Side-chain chemistry of a nanobody against sperm flagellar protein 1

A surface that mixes exposed hydrocarbon with charged side chains asks two things of a binder: cover the greasy parts, and leave no polar group buried without a partner. Here a nanobody faces that problem on sperm flagellar protein 1 from Culicinae mosquitoes. All structures and binding outcomes below are computed predictions, untested by experiment.

The target sequence: MPNSPYPVLSPEERDTVLQWVHKFKLSSPIKKLSRDMSDGVLVAEIVHQLFPRLVDLHNYTRGFSIARKLDNWETLNRKVFKKLELGLTPEVIHAIASGQPGAVDVVLLEILMRVDTAAERP

The starting nanobody: EVQLVESGGGVVQPGGSLRLSCAASGFTFSTYRMYWYRQAAGIERELIASIYFNGLTIYVDSVKGRFTISRDNSENTMYLQMNSLRAEDTGLYYCAARGARQGVGGGPDYWGQGTLVTVSS

Predicted starting complex, target first:
Amino acid sequence: MPNSPYPVLSPEERDTVLQWVHKFKLSSPIKKLSRDMSDGVLVAEIVHQLFPRLVDLHNYTRGFSIARKLDNWETLNRKVFKKLELGLTPEVIHAIASGQPGAVDVVLLEILMRVDTAAERP
Amino acid sequence: EVQLVESGGGVVQPGGSLRLSCAASGFTFSTYRMYWYRQAAGIERELIASIYFNGLTIYVDSVKGRFTISRDNSENTMYLQMNSLRAEDTGLYYCAARGARQGVGGGPDYWGQGTLVTVSS
């Protein structure tokens, strides 16, 4: 089993992220975050529910190839994450698209940390 | 120069309470993730509580319901209120801080020297 080249969340942080993610209505069930979110589409759905002005879901196409996954994540980074002051490096994008364990979890926690402040101001 | 200075440790009986403080300087406190870790003799240092800049708190199961992490950004200070203390809570308690990093996380950027908590009859 390959070890993640990135720091992973603690079990408690991961559990918090999982509980949070399950609050969203998503187009497919999540069994394994690293695999099921590797193409970025479910993350786009989450961000669409949180920040609808930042996401046009037509820009994100489900896919299994690394090229499709990278394109989705690069689009998320340009249109969403940079506007949330959360720019992803190419290395992080590649780790997530490759399904490396724990990589998407970190990005989800980073999004969660930005929601409570934004959600409290109509 | 970054400094994290823990205080408030001491000797307490089982069932008792302590309040730890971590005074921080040398960085923009309000934008940092803050942590409490503890280390018992012969055991690896373990994360027990986290507090994030948006107010999110996360606890390990063994302290959930008994410990409360908090922060006061105007005083650049983080706290750990520890209630219902048990013998297994004995150890050296460290505060730690981690700033924002794009895409690559590590462990905390900064560590304090620790404050000792002893729970004994």

Numbering is sequential along each chain and follows no antibody scheme. At the start, the binder's CDR2 loop lies against target Leu109, Leu112 and Met113, while Arg33 in CDR1 pairs with target Glu110. Each variant is built on and compared with the current lead, initially the starting nanobody, and only an improvement replaces it.

Q: How does Asn54Thr in CDR2 change binding to the target?

A: It erodes predicted binding. Binder Asn54 hydrogen-bonds to the backbone of target Leu112 and Met113, whereas the threonine variant cannot be placed reliably. Its shorter, branched side chain probably cannot reproduce the amide's bonds.

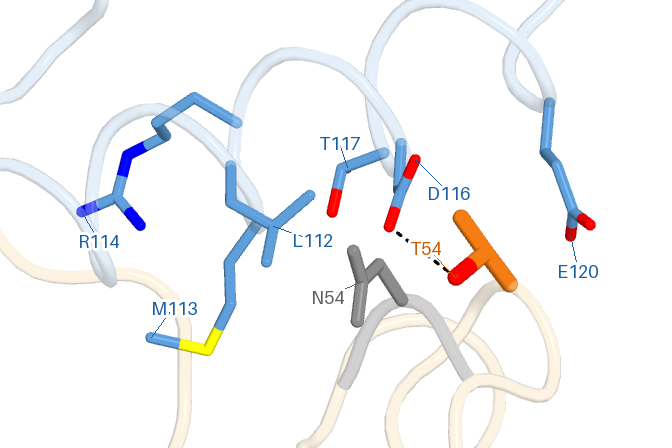
Asn54Thr is shown with the old side chain gray, the new one orange, and target residues including Leu112 and Met113 blue. Only one of the repeated predictions is pictured each time, with dashes for its possible hydrogen bonds; some don't hold up in repeat predictions, and the text doesn't count them.

Q: Does Leu56Gln in CDR2 reduce the binder's affinity?

A: Yes, predicted affinity falls. Binder Leu56 rests against target Leu112, and with glutamine no dependable pose emerges. A polar amide is presumably a poor partner for that hydrocarbon.

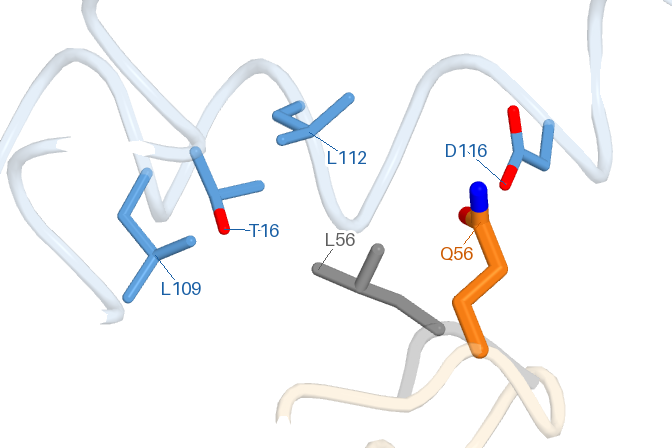
Leu56Gln is overlaid on the earlier pose near target Thr16, Leu109 and Leu112.

Q: Would I regret ordering Leu56Phe in CDR2 with Gly106Ala in CDR3?

A: Probably; modelled binding gets worse. In the current lead, Leu56 meets target Leu112 and Gly106 grazes target Pro7. The variant's placement is uncertain. Both mutations add bulk, and either could be responsible.

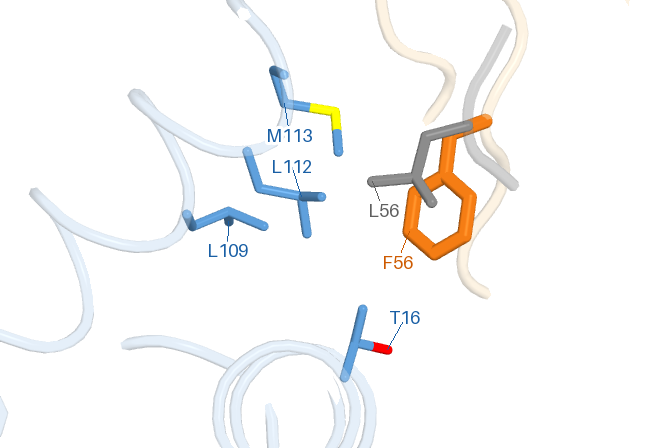
Leu56Phe is shown with target Thr16, Leu109, Leu112 and Met113.

Q: How would Tyr52Leu in CDR2 change the interaction?

A: It is predicted to weaken it. Binder Tyr52 hydrogen-bonds to target Glu13 while covering Leu109 and Met113. Leucine stays hydrophobic but lacks the hydroxyl and flat ring, which may explain why the variant finds no convincing fit.

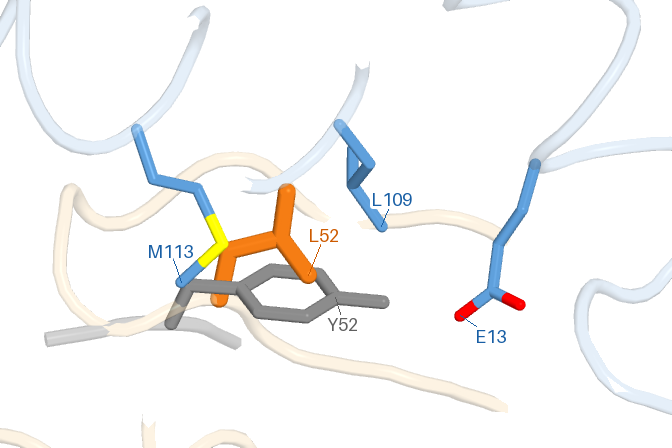
Tyr52Leu appears with target Glu13, Leu109 and Met113.

Q: What do Arg101Leu and Val104Ser, both in CDR3, do to binding?

A: They greatly boost predicted binding, and both are carried forward. Binder Arg101 has no lasting contact, whereas Leu101 sits against target Pro7, Val106 and Glu110. Binder Val104 only brushes target Val92, and Ser104 has no consistent partner. The pose also shifts, bringing binder Arg98 onto target Pro7 and binder Gln102 onto target Val92. Leucine covering a largely nonpolar patch is a plausible cause, though the two mutations are not separated.

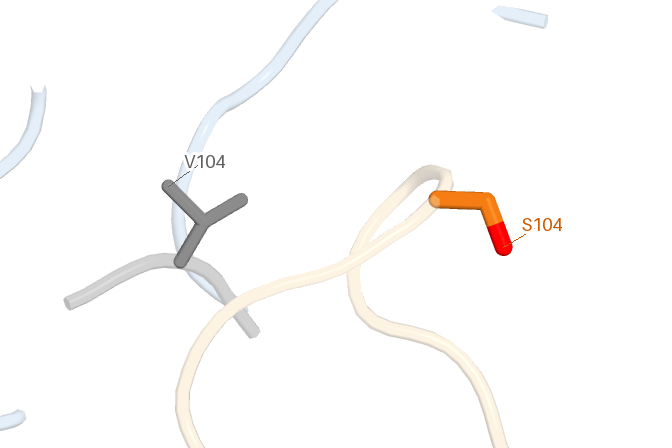
Val104Ser is shown with the old binder laid onto the new pose and no target residue near enough to draw.

Q: Does Leu101Arg with Gln102Asn lower affinity?

A: Yes, predicted affinity drops sharply, and the pose becomes unreliable. The pair removes the leucine that covers target Pro7 and Val106, and shortens binder Gln102, which hydrogen-bonds to the backbone of target Gly87. This fits a preference for hydrocarbon at position 101 without proving it.

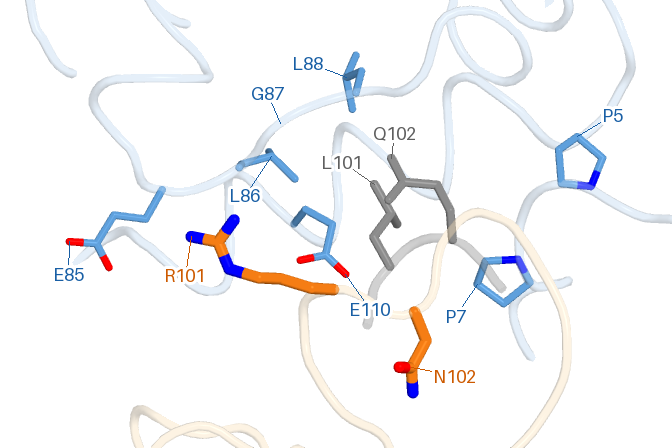
Leu101Arg and Gln102Asn are overlaid on the earlier pose near target Pro7, Gly87 and Glu110.

Q: Is Gln102Ile a mutation I would regret?

A: No, it improves predicted binding and joins the current lead. Binder Gln102 bonds to target Gly87 and touches Thr89 and Val92; isoleucine gives up that bond and lies against Leu88 and Val92. Binder Leu101 now reaches target Leu109 and hydrogen-bonds through its backbone to Glu110, while binder Ser104 pairs backbones with target Pro5. A nonpolar residue here seems to seat the whole loop better.

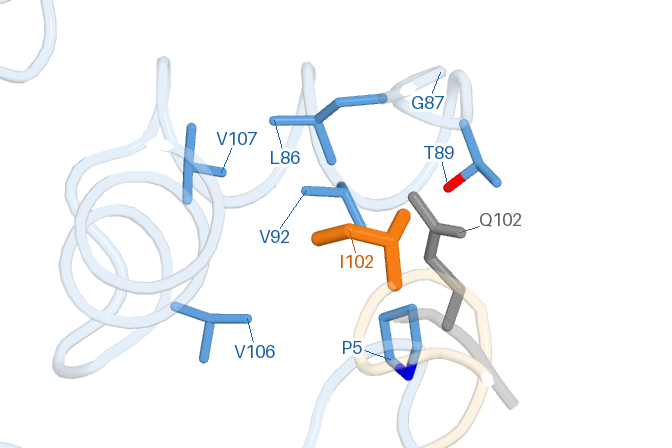
Gln102Ile is shown among target Gly87, Thr89, Val92 and Val106.

Q: How would Gly105Leu in CDR3 alter the interaction?

A: It would greatly weaken the modelled interaction. Binder Gly105 forms a backbone-to-backbone hydrogen bond with target Ser4. Leucine merely skims target Asn3, Ser4 and Pro5, and the bond from binder Ser104 to Pro5 also disappears. Glycine probably permits the close approach or backbone shape that this pairing needs.

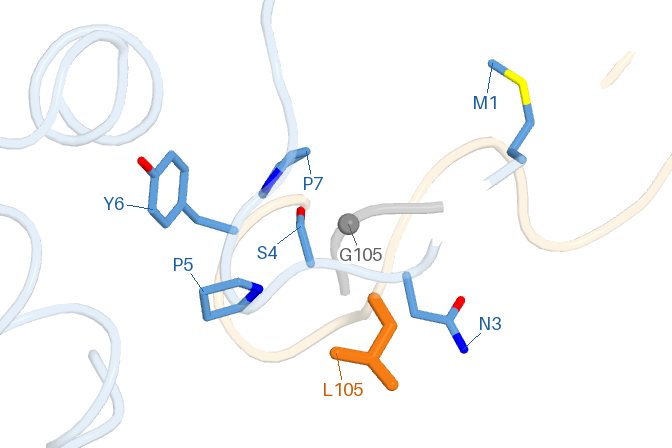
Gly105Leu appears beside target Asn3, Ser4 and Pro5.

Q: How does Asn54Met affect binding?

A: It erodes predicted binding. In the current lead, Asn54 hydrogen-bonds to the backbone of target Leu112, Met113 and Val115. Methionine touches target Met113, Arg114 and Asp116 without those bonds, and binder Tyr52 loses target Leu109. Together with the threonine result, this suggests that the end of this helix favors an amide.

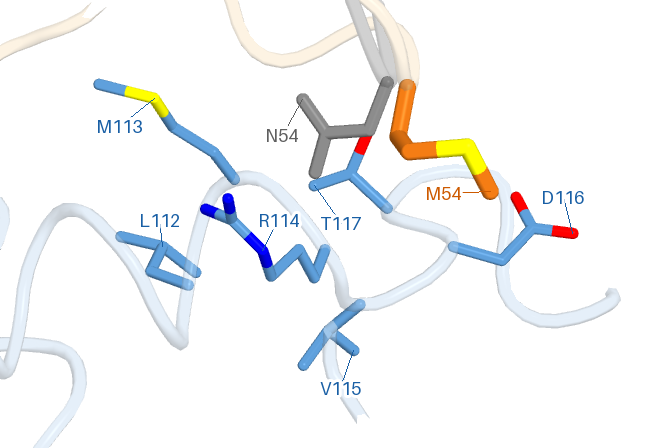
Asn54Met is shown with target residues Leu112 through Thr117.

Q: Does Tyr52Ala reduce affinity for the target?

A: Yes, by a large predicted margin, leaving no trustworthy pose. A methyl group can neither bond to target Glu13 nor cover Leu109 and Met113 as tyrosine does. As with leucine, losing that double role is the likely cost.

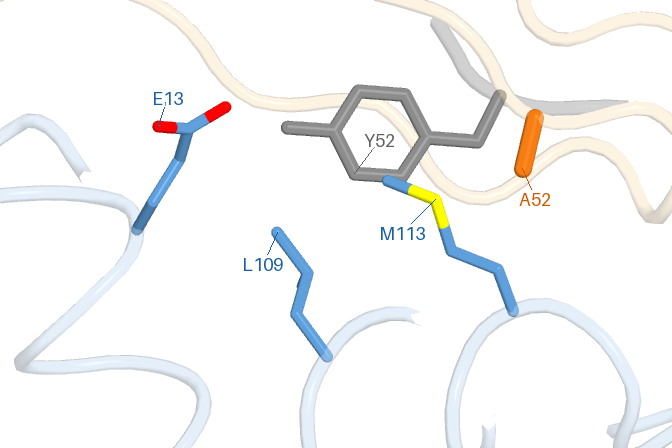
Tyr52Ala is shown with target Glu13, Leu109 and Met113.

Q: Would I regret combining Arg33Asn with Ile102Trp?

A: Probably; computed binding worsens. Binder Asn33 loses arginine's salt bridge to target Glu110 and scarcely reaches Met113. Binder Trp102 keeps target Leu88 and Val92 and adds Tyr6, Leu86, Val106 and Val107, but binder residues 54, 104 and 105 each lose a hydrogen bond to the target backbone. Broader packing apparently does not repay the polar losses, although neither mutation can be blamed alone.

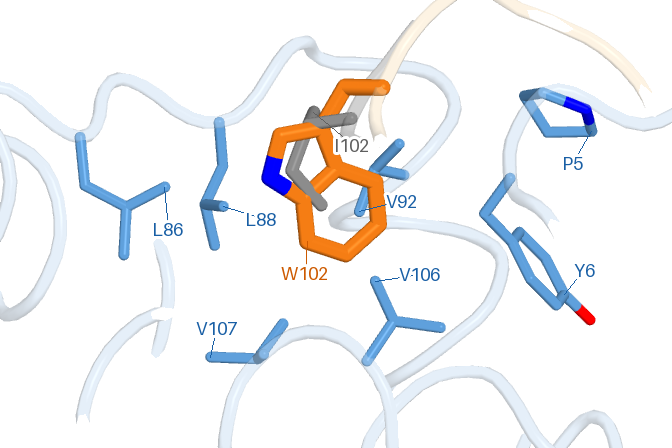
Ile102Trp appears among target Tyr6, Leu86, Leu88, Val92 and Val106.

Q: What would Gly106Leu do to the interaction?

A: It is expected to weaken it severely. Binder Gly106 lightly touches target Met1, Pro2 and Pro7, and the variant has no well-defined placement. Such faint contacts do not explain the loss; crowding or restricted loop geometry might.

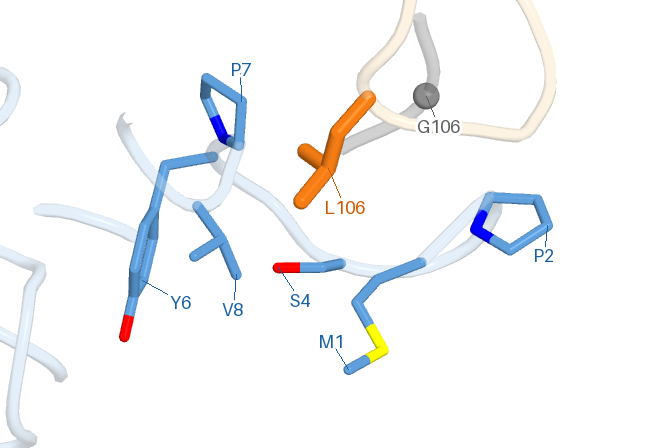
Gly106Leu is overlaid on the earlier pose near target Met1, Pro2 and Pro7.

Q: How does Phe53Ile in CDR2 change binding?

A: Predicted binding declines. Binder Phe53 lies across target Met113 and Arg114, while isoleucine only grazes Met113. The bond between binder Ser104 and target Pro5 is lost too. A broad ring probably covers these long side chains better than a compact, branched group.

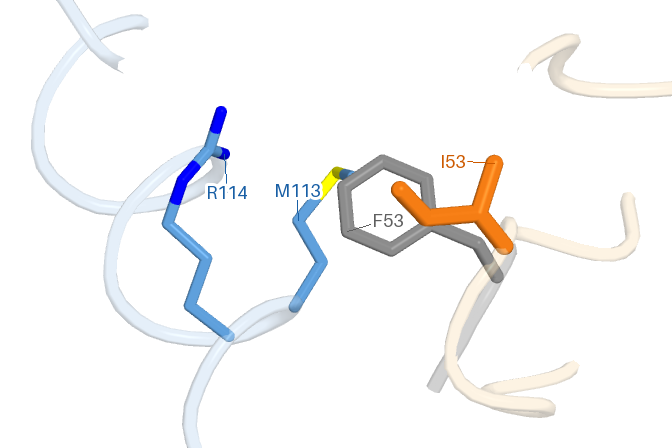
Phe53Ile is shown beside target Met113 and Arg114.

Q: Does Ile58Val in CDR2 with Ile102Leu cost any affinity?

A: No, predicted affinity is about the same, and the current lead stays. Binder Val58 keeps target Glu12 and Glu13 but loses Thr16. Binder Leu102 keeps target Val92 and exchanges Leu88 for Val106, Val107 and Glu110. These conservative mutations may each be neutral, or may offset one another.

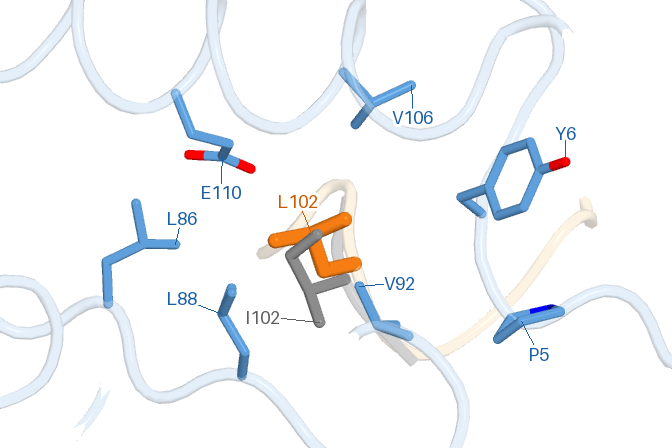
Ile102Leu appears with target Leu88, Val92, Val106 and Glu110.

Q: Is Arg98Tyr with Gly105Val, both in CDR3, an order I would regret?

A: Very likely; modelled binding gets much worse. Binder Arg98 leans on target Pro7 and binder Gly105 bonds to target Ser4, but neither replacement holds a stable contact. The result echoes Gly105Leu, although losing the arginine may also matter.

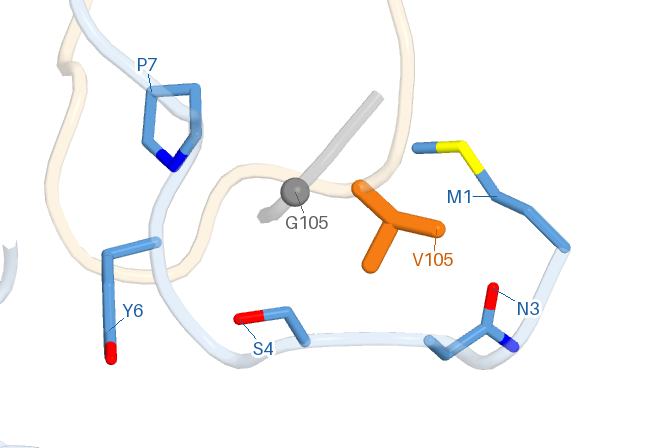
Gly105Val is shown near target Asn3, Ser4 and Pro7.

Q: How would Ala100Ser in CDR3 change the interaction?

A: It is predicted to strengthen it greatly, and the variant becomes the current lead. Binder Ala100 has no regular partner, whereas Ser100 just reaches target Glu110, and binder Ile102 now also contacts that glutamate. The hydroxyl may suit the charged surroundings or steady the loop, but these small contact changes do not explain so large a gain.

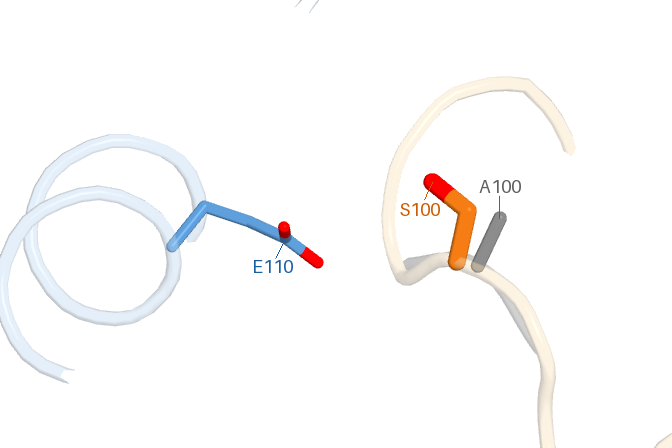
Ala100Ser is shown with target Glu110.

Q: What does Gly105Lys do to binding?

A: It erodes predicted binding. Lysine replaces the backbone bond to target Ser4 with glancing contacts on Pro2, Asn3 and Ser4, and binder Ser104 loses its bond to target Pro5. Since charged and greasy replacements both fare poorly, the trouble seems to be the loss of glycine itself.

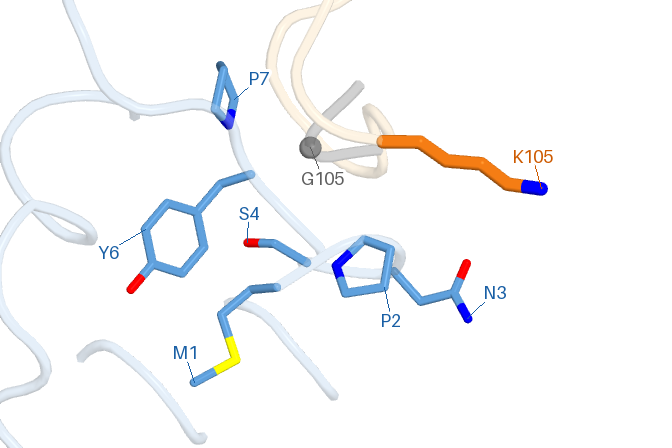
Gly105Lys appears beside target Pro2, Asn3 and Ser4.

Q: Does Ile102Leu with Ser104Thr reduce affinity?

A: Yes, computed affinity falls. In the current lead, Ile102 contacts target Leu88 and Glu110; leucine keeps Glu110 but trades Leu88 for Leu86, Val92 and Val106. Binder Thr104 retains the backbone bond to target Pro5. The contacts offer no clear explanation, and neither mutation is tested alone.

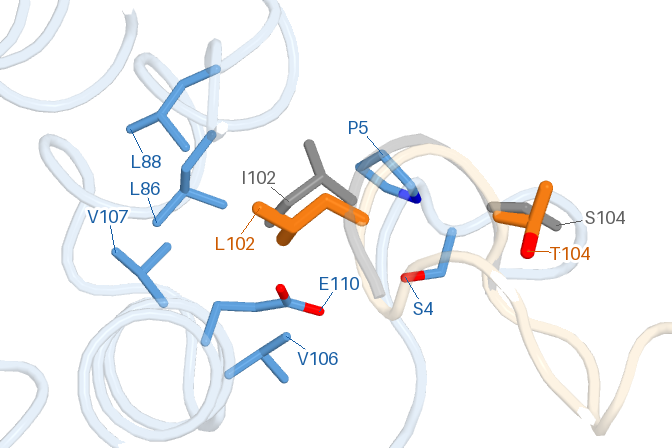
Ile102Leu and Ser104Thr are shown with target Pro5, Leu88, Val106 and Glu110.

The best design overall carries Ala100Ser, Arg101Leu, Gln102Ile and Val104Ser. Its interface is confidently modelled, and its predicted binding is far better than that of the starting nanobody.

Its sequence: EVQLVESGGGVVQPGGSLRLSCAASGFTFSTYRMYWYRQAAGIERELIASIYFNGLTIYVDSVKGRFTISRDNSENTMYLQMNSLRAEDTGLYYCAARGSLIGSGGGPDYWGQGTLVTVSS

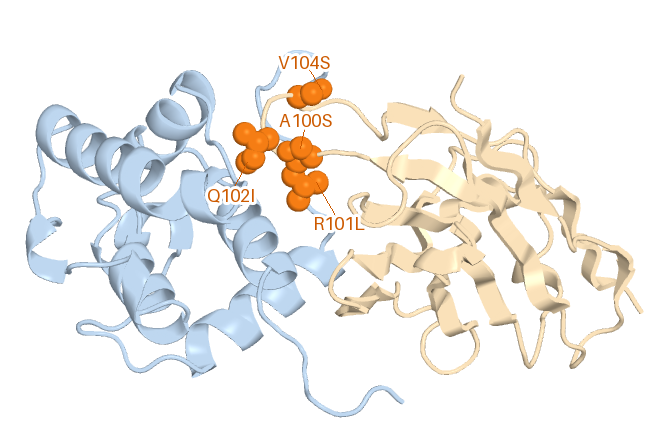
The final complex has the target pale blue and the binder pale orange, with side chains that differ from the start as orange spheres.

The predictions favor a binder that combines packing with well-placed polar groups around target Met113. On the binder, that means tyrosine at 52 to reach target Glu13, an aromatic ring at 53, asparagine at 54 for the target backbone, and leucine at 56. Binder Arg33 supplies a salt bridge to target Glu110, though it is never varied alone.

In CDR3, the predictions favor a small polar serine at 100 and aliphatic side chains at 101 and 102, with the evidence for Leu101 coming from paired mutations. Binder Ser104 and Gly105 pair backbones with the target's N-terminal segment. The changes to avoid are bulky replacements for the glycines at 105 and 106, removal of the rings at 52 and 53, and trading the hydrogen bonds of Asn54 for hydrophobic contact.